User: I'd like to learn what makes a nanobody better against one target, a bacterial DUF523 domain-containing protein. Its sequence: MKKFLLSTCLAGENVRYDGGNNKIENAAFQRLVDAGLAVTACPEVDAGLSAPRRPCEIKGEGGGCAVLEGRAEVYGDDGQHLTEPFVKGAHMTLAKARENGCAAALLKHRSPSCGSTLIYDGTFSGVKIIGKGVTAALLAANGIRLFSEETLEEFLKYMEE
The starting nanobody, numbered like the target straight along the chain: QVQLVESGGGLVQAGGTLKLSCAASGSISSLISMAWYRQAPGKQRELVASIFRGGSTDYADSVKGRFTISKDNAENTLYLRMNSLKPEDTAVYYCKANRFRRGYYYEYWGQGTQVTVSS

Predicted structure:
Amino acid sequence: MKKFLLSTCLAGENVRYDGGNNKIENAAFQRLVDAGLAVTACPEVDAGLSAPRRPCEIKGEGGGCAVLEGRAEVYGDDGQHLTEPFVKGAHMTLAKARENGCAAALLKHRSPSCGSTLIYDGTFSGVKIIGKGVTAALLAANGIRLFSEETLEEFLKYMEE
Amino acid sequence: QVQLVESGGGLVQAGGTLKLSCAASGSISSLISMAWYRQAPGKQRELVASIFRGGSTDYADSVKGRFTISKDNAENTLYLRMNSLKPEDTAVYYCKANRFRRGYYYEYWGQGTQVTVSS
Repeated sequence: MKKFLLSTCLAGENVRYDGGNNKIENAAFQRLVDAGLAVTACPEVDAGLSAPRRPCEIKGEGGGCAVLEGRAEVYGDDGQHLTEPFVKGAHMTLAKARENGCAAALLKHRSPSCGSTLIYDGTFSGVKIIGKGVTAALLAANGIRLFSEETLEEFLKYMEE
Repeated sequence: QVQLVESGGGLVQAGGTLKLSCAASGSISSLISMAWYRQAPGKQRELVASIFRGGSTDYADSVKGRFTISKDNAENTLYLRMNSLKPEDTAVYYCKANRFRRGYYYEYWGQGTQVTVSS
């Protein structure tokens, strides 16, 4: 039985920046979690950020890849510089995935850590751009296949193969 | 490619102190992270401590409060100061560096330095 990495908020834990969660309400998915196949991670909280906390966006071109290369930075909407905990959290999450043999990750979409296809553009205005969050970029660069709650059916099919 | 060379290992009595160094062949200021790992005979290699580009650190529970990781970007050198050494700390210690560039993740390892703690 193959284990997978799961964004902690999708498991129902209150680790979102606003103190909420994004629990997935799907019976097939819940059976995978109940079987002990989910390895949960919240890169931001695991790196020491609180829940609740200020919302964060990546500033600079290139998304999470650029952050990992040192070409872009992560800021809170209050101007707090948060690049370091995001990079640390990404590395901790990769370590969890490797320790548990995870070849896939089900990540919260649009998150500056976990967004697999879209992220916010750094203006705190709701504008989205194509790109990966910091953790998503690191996991993808290490051959981990990315899914989100928006591709849940594709994920469930992957788990049956 | 980054080459890493460890030094500073040796034989020390329990309770003693050692400082390990890891010299890098190039700039370490842009590396995503650096770390010390160790491998005791017959055991899996394990993480000891990590330091990230911005200076934040993480430690294995078994070494918290006794070991300190640090780096010097000007000298391109990673350090591990080891205090209150125990026989259980006996291992080969390896330096690791991680780089992310153009979508690729690179891992570089040193050859290791032996630390032996006698009771």
Where does the nanobody sit?

Advisor: Mostly on helical residues of the target, including Leu68, Glu69, Glu84, Lys88, His91, Leu94, Arg98 and Leu138, with strand residue Glu73 and loop residues Gly70 and His81 nearby. In the starting model, the binder's CDR1 residue Ile32 packs against the target's Leu68. In CDR2, Phe52 covers Lys88 and His91, while the backbones of Gly54, Gly55 and Ser56 hydrogen-bond to Glu84. In CDR3, Phe100 and Tyr105 fill a largely nonpolar area, and Glu107 forms a salt bridge with Arg98. Both the structures and the verdicts here are computed; nobody has measured an affinity to back them.

User: The first round makes two replacements, S56L/R101Q, in CDR2 and CDR3. What happens?

Advisor: The pair is predicted to bind more tightly, so both replacements enter the working design. Ser56 packs on the target's Glu84 and hydrogen-bonds to it through its backbone. Leu56 loses that bond in this model but packs on both Glu84 and Lys88. Residue 101 has only marginal contact with Glu69, as Arg or as Gln. The larger nonpolar side chain at 56 probably helps by covering more of the target, but the two changes were not tested apart.

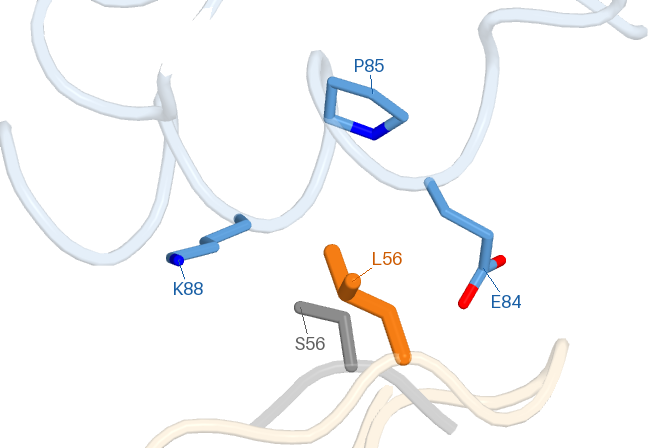
S56L, with the old side chain in gray, the new one in orange and the target's Glu84, Pro85 and Lys88 in blue. In every panel, a dashed line is a polar contact in that particular model; the discussion ignores those that don't recur across predictions.

User: Next is G54N, in the middle of CDR2. How does it do?

Advisor: It ranks far worse, and the working design stays as it was. Gly54 has no side chain to offer; its contribution is a backbone hydrogen bond to the target's Glu84. With Asn54 the model no longer settles on a trustworthy placement, so there are no new contacts to interpret. The old contact alone doesn't explain so large a drop.

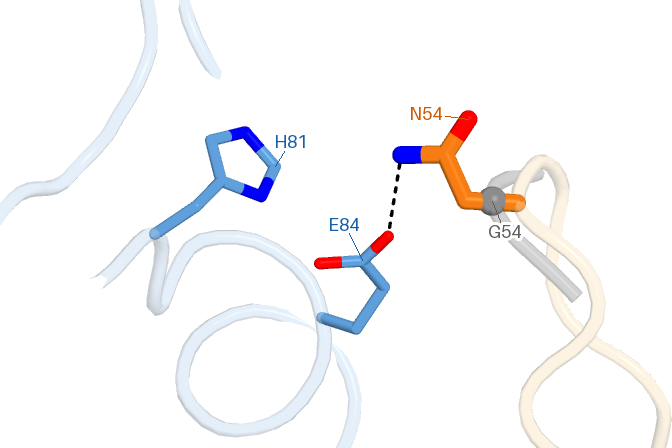
G54N, shown with the target's His81 and Glu84.

User: What about D58N, near the end of CDR2?

Advisor: This one is predicted to be severely damaging and is not kept. Asp58 packs on the target's Lys88 and forms a salt bridge with it. Asn is nearly the same size but carries no charge, so it cannot keep that salt bridge, and the predicted placement becomes unreliable. The likely reason is the lost charge, since little else about the side chain changes.

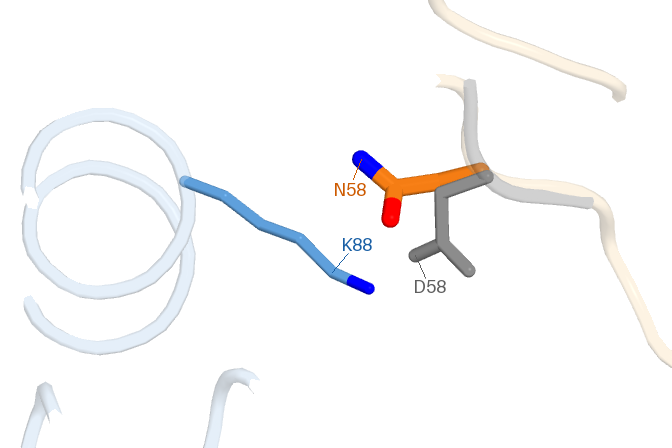
D58N, with the variant laid onto the earlier design's pose beside the target's Lys88.

User: Position 54 comes up again, this time as G54L. Does Leu fare differently from Asn?

Advisor: Yes, G54L ranks better and joins the working design. Leu54 keeps the backbone hydrogen bond to the target's Glu84 and adds side-chain packing on the same residue. Nearby, the binder's Arg53 gives up its hydrogen bond to the backbone of Leu68, but gains a salt bridge with Glu73 and a backbone hydrogen bond to Glu84. A nonpolar side chain seems to suit this spot better than Asn's polar one, perhaps because it can pack without needing a polar partner.

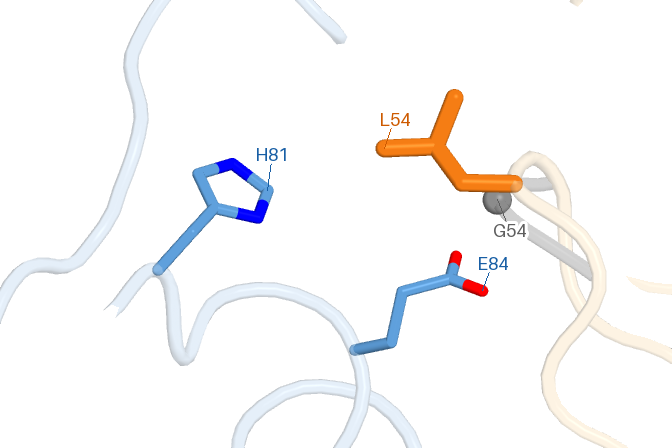
G54L, shown with the target's His81 and Glu84.

User: Then R53Y, right beside it?

Advisor: Binding is predicted to be much weaker, so Arg53 stays. Arg53 holds the target's Glu73 by a salt bridge and Glu84 by a backbone hydrogen bond. Tyr53 makes only glancing contact with Val67, Gly70, Thr83, Glu84 and Val87, and the binder's Tyr105 also loses its hydrogen bond to His91. Tyr is large but uncharged, so it cannot replace Arg's pairing with an acidic residue, which probably accounts for much of the loss.

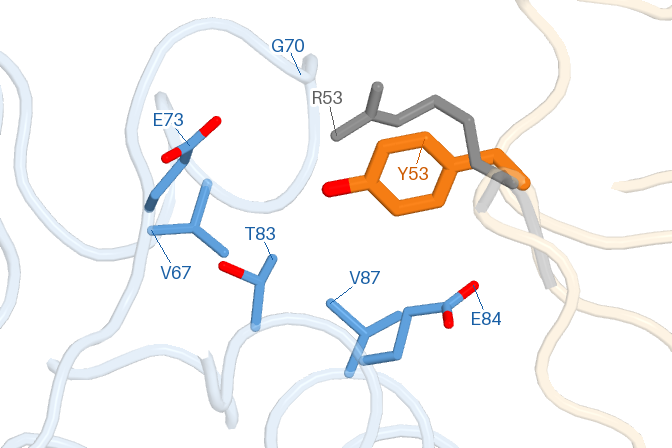
R53Y, shown with the target's Val67, Gly70, Glu73, Thr83, Glu84 and Val87.

User: The next round pairs F52D/Y105H, one replacement in CDR2 and one in CDR3. What is the verdict?

Advisor: Far worse, and neither is carried forward. Phe52 packs on the target's Val87, Lys88 and His91. Tyr105 packs on Leu94, Leu138 and Asn142 and hydrogen-bonds to His91. With both replaced, no dependable placement remains. Swapping two large aromatic side chains for more polar ones probably costs nonpolar contact, but the round cannot say which swap does more harm.

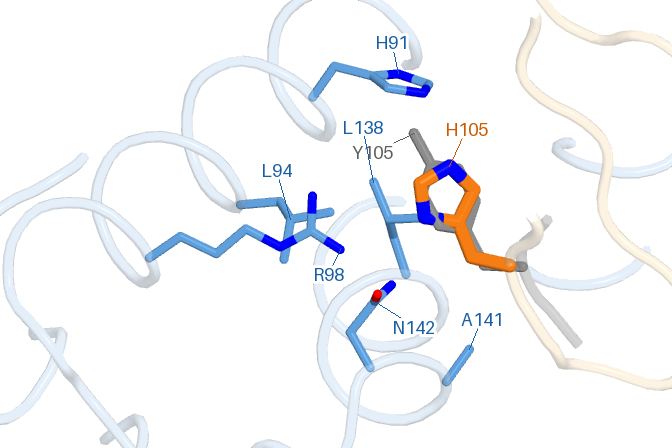
Y105H, with the variant laid onto the earlier design's pose near the target's His91, Leu94, Arg98, Leu138, Ala141 and Asn142.

User: And F52M, which keeps position 52 nonpolar?

Advisor: That is also predicted to be highly damaging, and Phe52 remains. Met is nonpolar and fairly long, yet the model loses its confident placement, and with it any clear view of how Met52 would meet Val87, Lys88 and His91 on the target. Being nonpolar is evidently not enough here; the flat aromatic ring probably matters too.

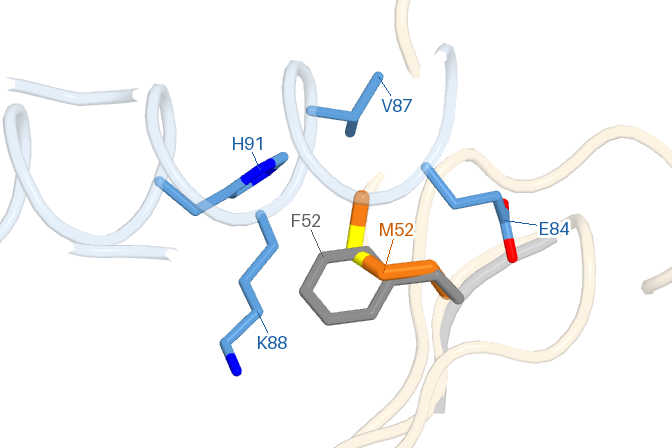
F52M, with the variant laid onto the earlier design's pose near the target's Glu84, Val87, Lys88 and His91.

User: Moving to CDR1, what does I32T do?

Advisor: It is predicted to be tolerated: the ranking hardly moves, so the working design keeps Ile32. In the current model Ile32 packs on the target's His91. Thr32 gives up that packing but hydrogen-bonds to the backbone of Leu68, while the binder's Leu56 picks up contact with Pro85. The gains and the loss may simply offset each other.

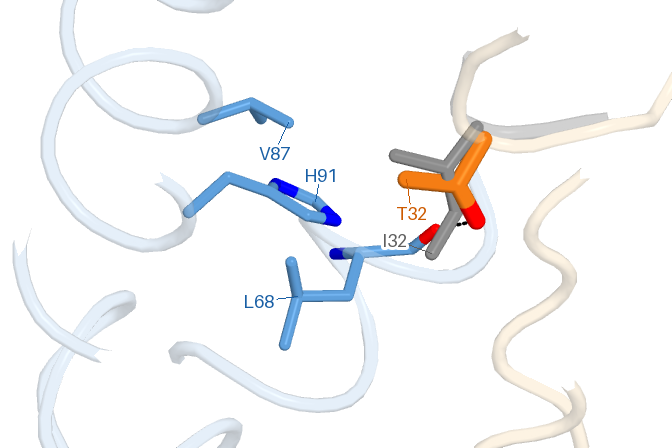
I32T, shown with the target's Leu68, Val87 and His91.

User: Back to position 52 for F52W. Does another aromatic work?

Advisor: It ranks worse, though not by the wide margin seen with Met, and it isn't adopted. Trp52 still packs on the target's Val87 and Lys88 but no longer on His91. An aromatic ring seems to preserve part of the interaction, while Trp's extra bulk may fit less well than Phe.

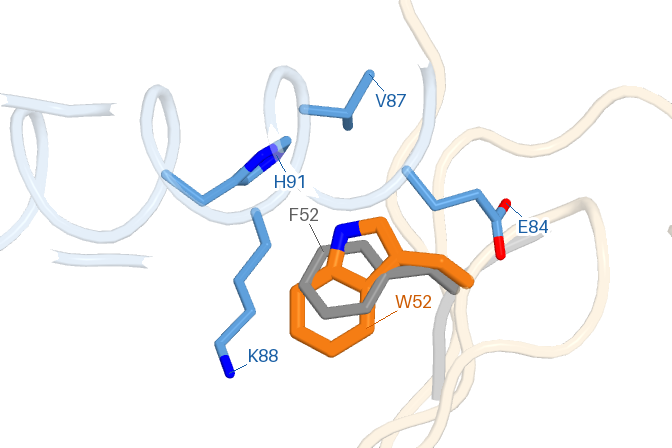
F52W, shown with the target's Glu84, Val87, Lys88 and His91.

User: The next pair is L54Y/F100V, in CDR2 and CDR3. How does it rank?

Advisor: Far worse, so Leu54 and Phe100 both stay. Tyr54 looks busy: it packs on the target's Glu73, His81 and Glu84, hydrogen-bonds to Glu73 and keeps the backbone bond to Glu84. But the binder's Arg53 loses its salt bridge with Glu73, and Tyr105 loses its hydrogen bond to His91. At position 100, Phe packs on Cys65, Leu68, Glu69, Leu138 and Ala141, whereas the smaller Val reaches only Leu68 and Glu69. That lost coverage is a plausible cause, but the pair leaves the blame unassigned.

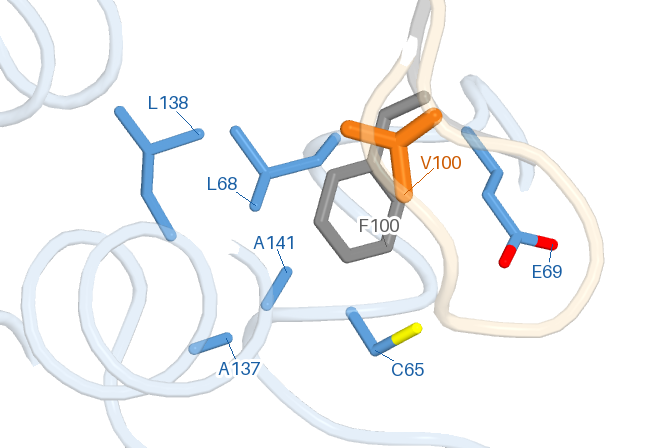
F100V, shown with the target's Cys65, Leu68, Glu69, Ala137, Leu138 and Ala141.

User: R53K keeps the positive charge at 53. Is that enough?

Advisor: No, it is predicted to bind much more weakly, and Arg53 is retained. Lys53 keeps the backbone hydrogen bond to the target's Glu84 but not the salt bridge with Glu73. The binder's Tyr105 also loses its bond to His91, although Gly103 gains a backbone bond to Glu69. Positive charge alone doesn't suffice; Arg's larger charged group may be better suited to engaging Glu73.

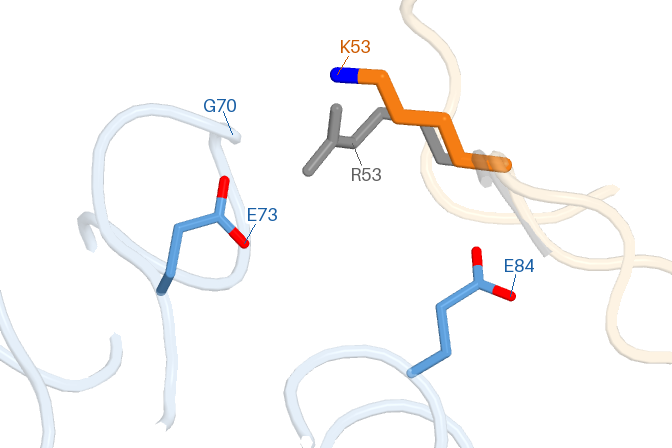
R53K, shown with the target's Gly70, Glu73 and Glu84.

User: Now two CDR3 replacements together, G103D/Y105G. What do they do?

Advisor: Together they rank far worse, and the working design is unchanged. Gly103 only brushes the target's Glu69 and Ala141, while Tyr105 packs on Leu94, Leu138 and Asn142 and bonds to His91. The variant has no reliable placement. Gly105 has no side chain to replace Tyr's contacts, which is probably costly, but Asp103 also brings a negative charge near Glu69, so the two effects can't be separated.

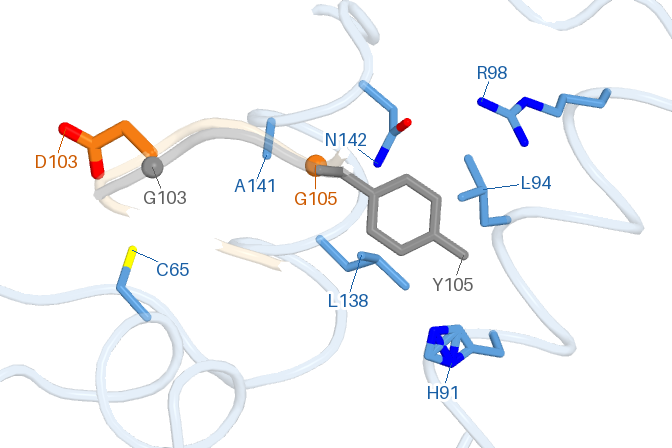
Y105G and G103D, shown with the target's Cys65, His91, Leu94, Arg98, Leu138, Ala141 and Asn142.

User: What about F52H/E107Y?

Advisor: This pair is also predicted to be strongly damaging and is dropped. The binder settles in a different pose, where His52 hydrogen-bonds to the target's Glu69 and packs on Arg71, and Tyr107 packs on Val87 and bonds to the backbone of Leu68. In the working design, Phe52 packs on Val87, Lys88 and His91, and Glu107 pairs with Arg98. Uncharged Tyr cannot keep that salt bridge, but with the whole pose shifted, neither replacement can be judged alone.

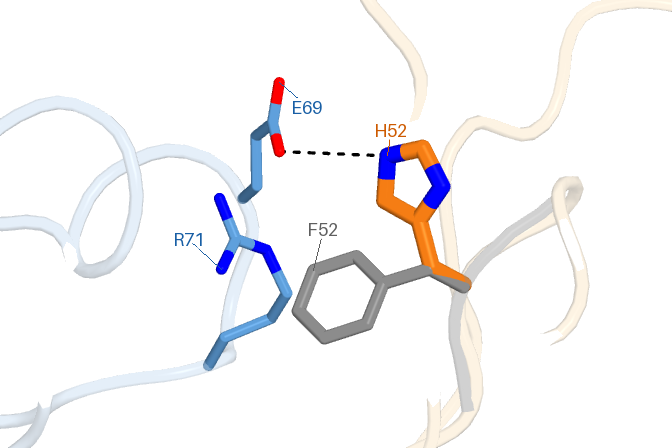
F52H, with the old binder laid onto the new pose near the target's Glu69 and Arg71.

User: Position 32 returns with I32V. What's the result?

Advisor: I32V is predicted to be advantageous and becomes part of the working design. Val32 packs on both the target's Leu68 and His91, where Ile32 reached only His91 in the preceding model. The binder's Leu56 also gains contact with Pro85, while Arg53 loses its backbone hydrogen bond to Glu84. A slightly smaller nonpolar side chain may simply fit better here.

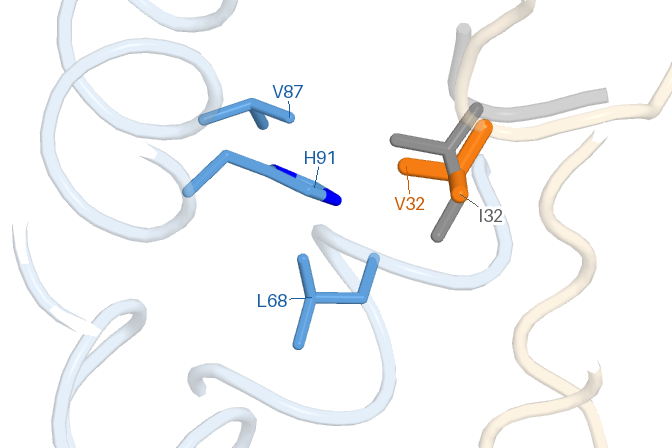
I32V, shown with the target's Leu68, Val87 and His91.

User: And V32T/G103K, tried on that new version?

Advisor: It ranks far worse, so Val32 and Gly103 stay. Thr32 trades its packing on the target's Leu68 and His91 for a hydrogen bond to Leu68's backbone. Lys103 makes only slight contact with Cys65, Glu69 and Ala141. Thr was tolerated in place of Ile32, which casts some suspicion on Lys103, but the starting residue was different then, and the contacts don't explain the size of the drop.

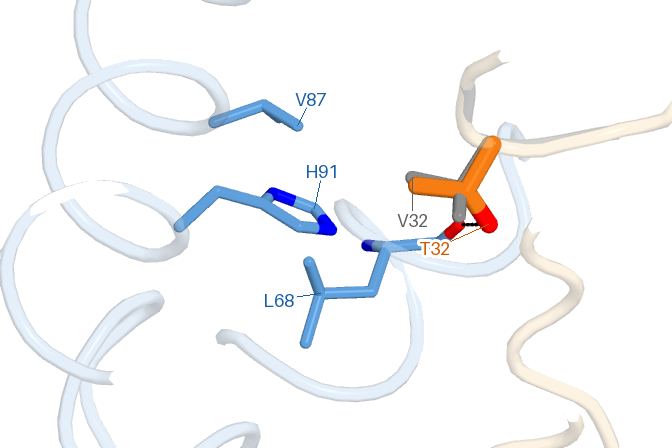
V32T, shown with the target's Leu68, Val87 and His91.

User: What does R53E/L54F do in CDR2?

Advisor: The pair is predicted to bind far more weakly and is rejected. Arg53 packs on the target's Gly70 and forms a salt bridge with Glu73; Leu54 packs on Glu84 and bonds to it through its backbone. The variant has no dependable placement. Glu53 would put a negative charge where Arg had paired with an acidic residue, a likely source of repulsion, though Phe54's share is unknown.

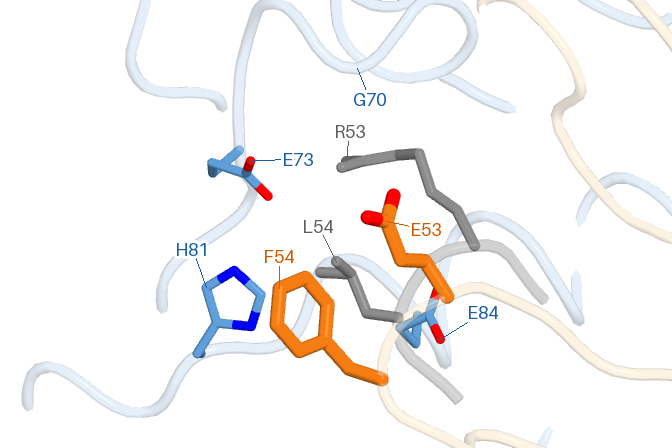
L54F and R53E, with the variant laid onto the earlier design's pose near the target's Gly70, Glu73, His81 and Glu84.

User: So which design comes out on top, and how does it compare with the start?

Advisor: The best is the working design carrying I32V, G54L, S56L and R101Q. It ranks far better than the start, and its predicted interface is confident. In this model Leu56 packs on the target's Glu84, Pro85 and Lys88, and its backbone bond to Glu84 is present again.
The final sequence: QVQLVESGGGLVQAGGTLKLSCAASGSISSLVSMAWYRQAPGKQRELVASIFRLGLTDYADSVKGRFTISKDNAENTLYLRMNSLKPEDTAVYYCKANRFQRGYYYEYWGQGTQVTVSS

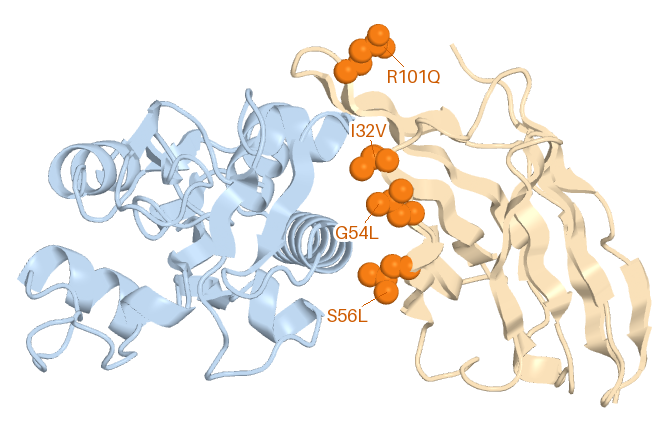
The whole final complex, with the target in pale blue, the binder in pale orange and the side chains that differ from the start as orange spheres.

User: What does this target want from a binder?

Advisor: The predictions favor a nonpolar, aromatic core flanked by well-matched charges. At 52, keep Phe: Trp ranks worse and Met far worse, while Asp and His failed only in pairs. Keep large aromatics at 100 and 105 to cover the area around the target's Leu68, Leu94, Leu138 and Ala141, though every replacement there came with another change.

For charge, position 53 wants Arg facing Glu73; neither Lys nor Tyr substitutes for it, and Glu failed alongside L54F. Position 58 wants Asp facing Lys88. Glu107 pairs with Arg98 and is worth keeping, although its only test was in a pair.

Around Glu84, Leu is favored at 54 over Gly, while Asn is strongly disfavored there. Leu at 56 looks useful, but it arrived together with R101Q. At 32, a modest nonpolar side chain such as Val does best, with Ile and Thr close to each other behind it. Leave Gly103 alone, since Asp and Lys both appeared in failing pairs.

Avoid removing a charge that has a partner, placing like charges together, or trimming the aromatics. One open question is the binder's Lys96, which sits near the target's Arg98 with the same charge and was never varied. And extra contacts are no guarantee: Tyr54 made several in a variant that still ranked far worse.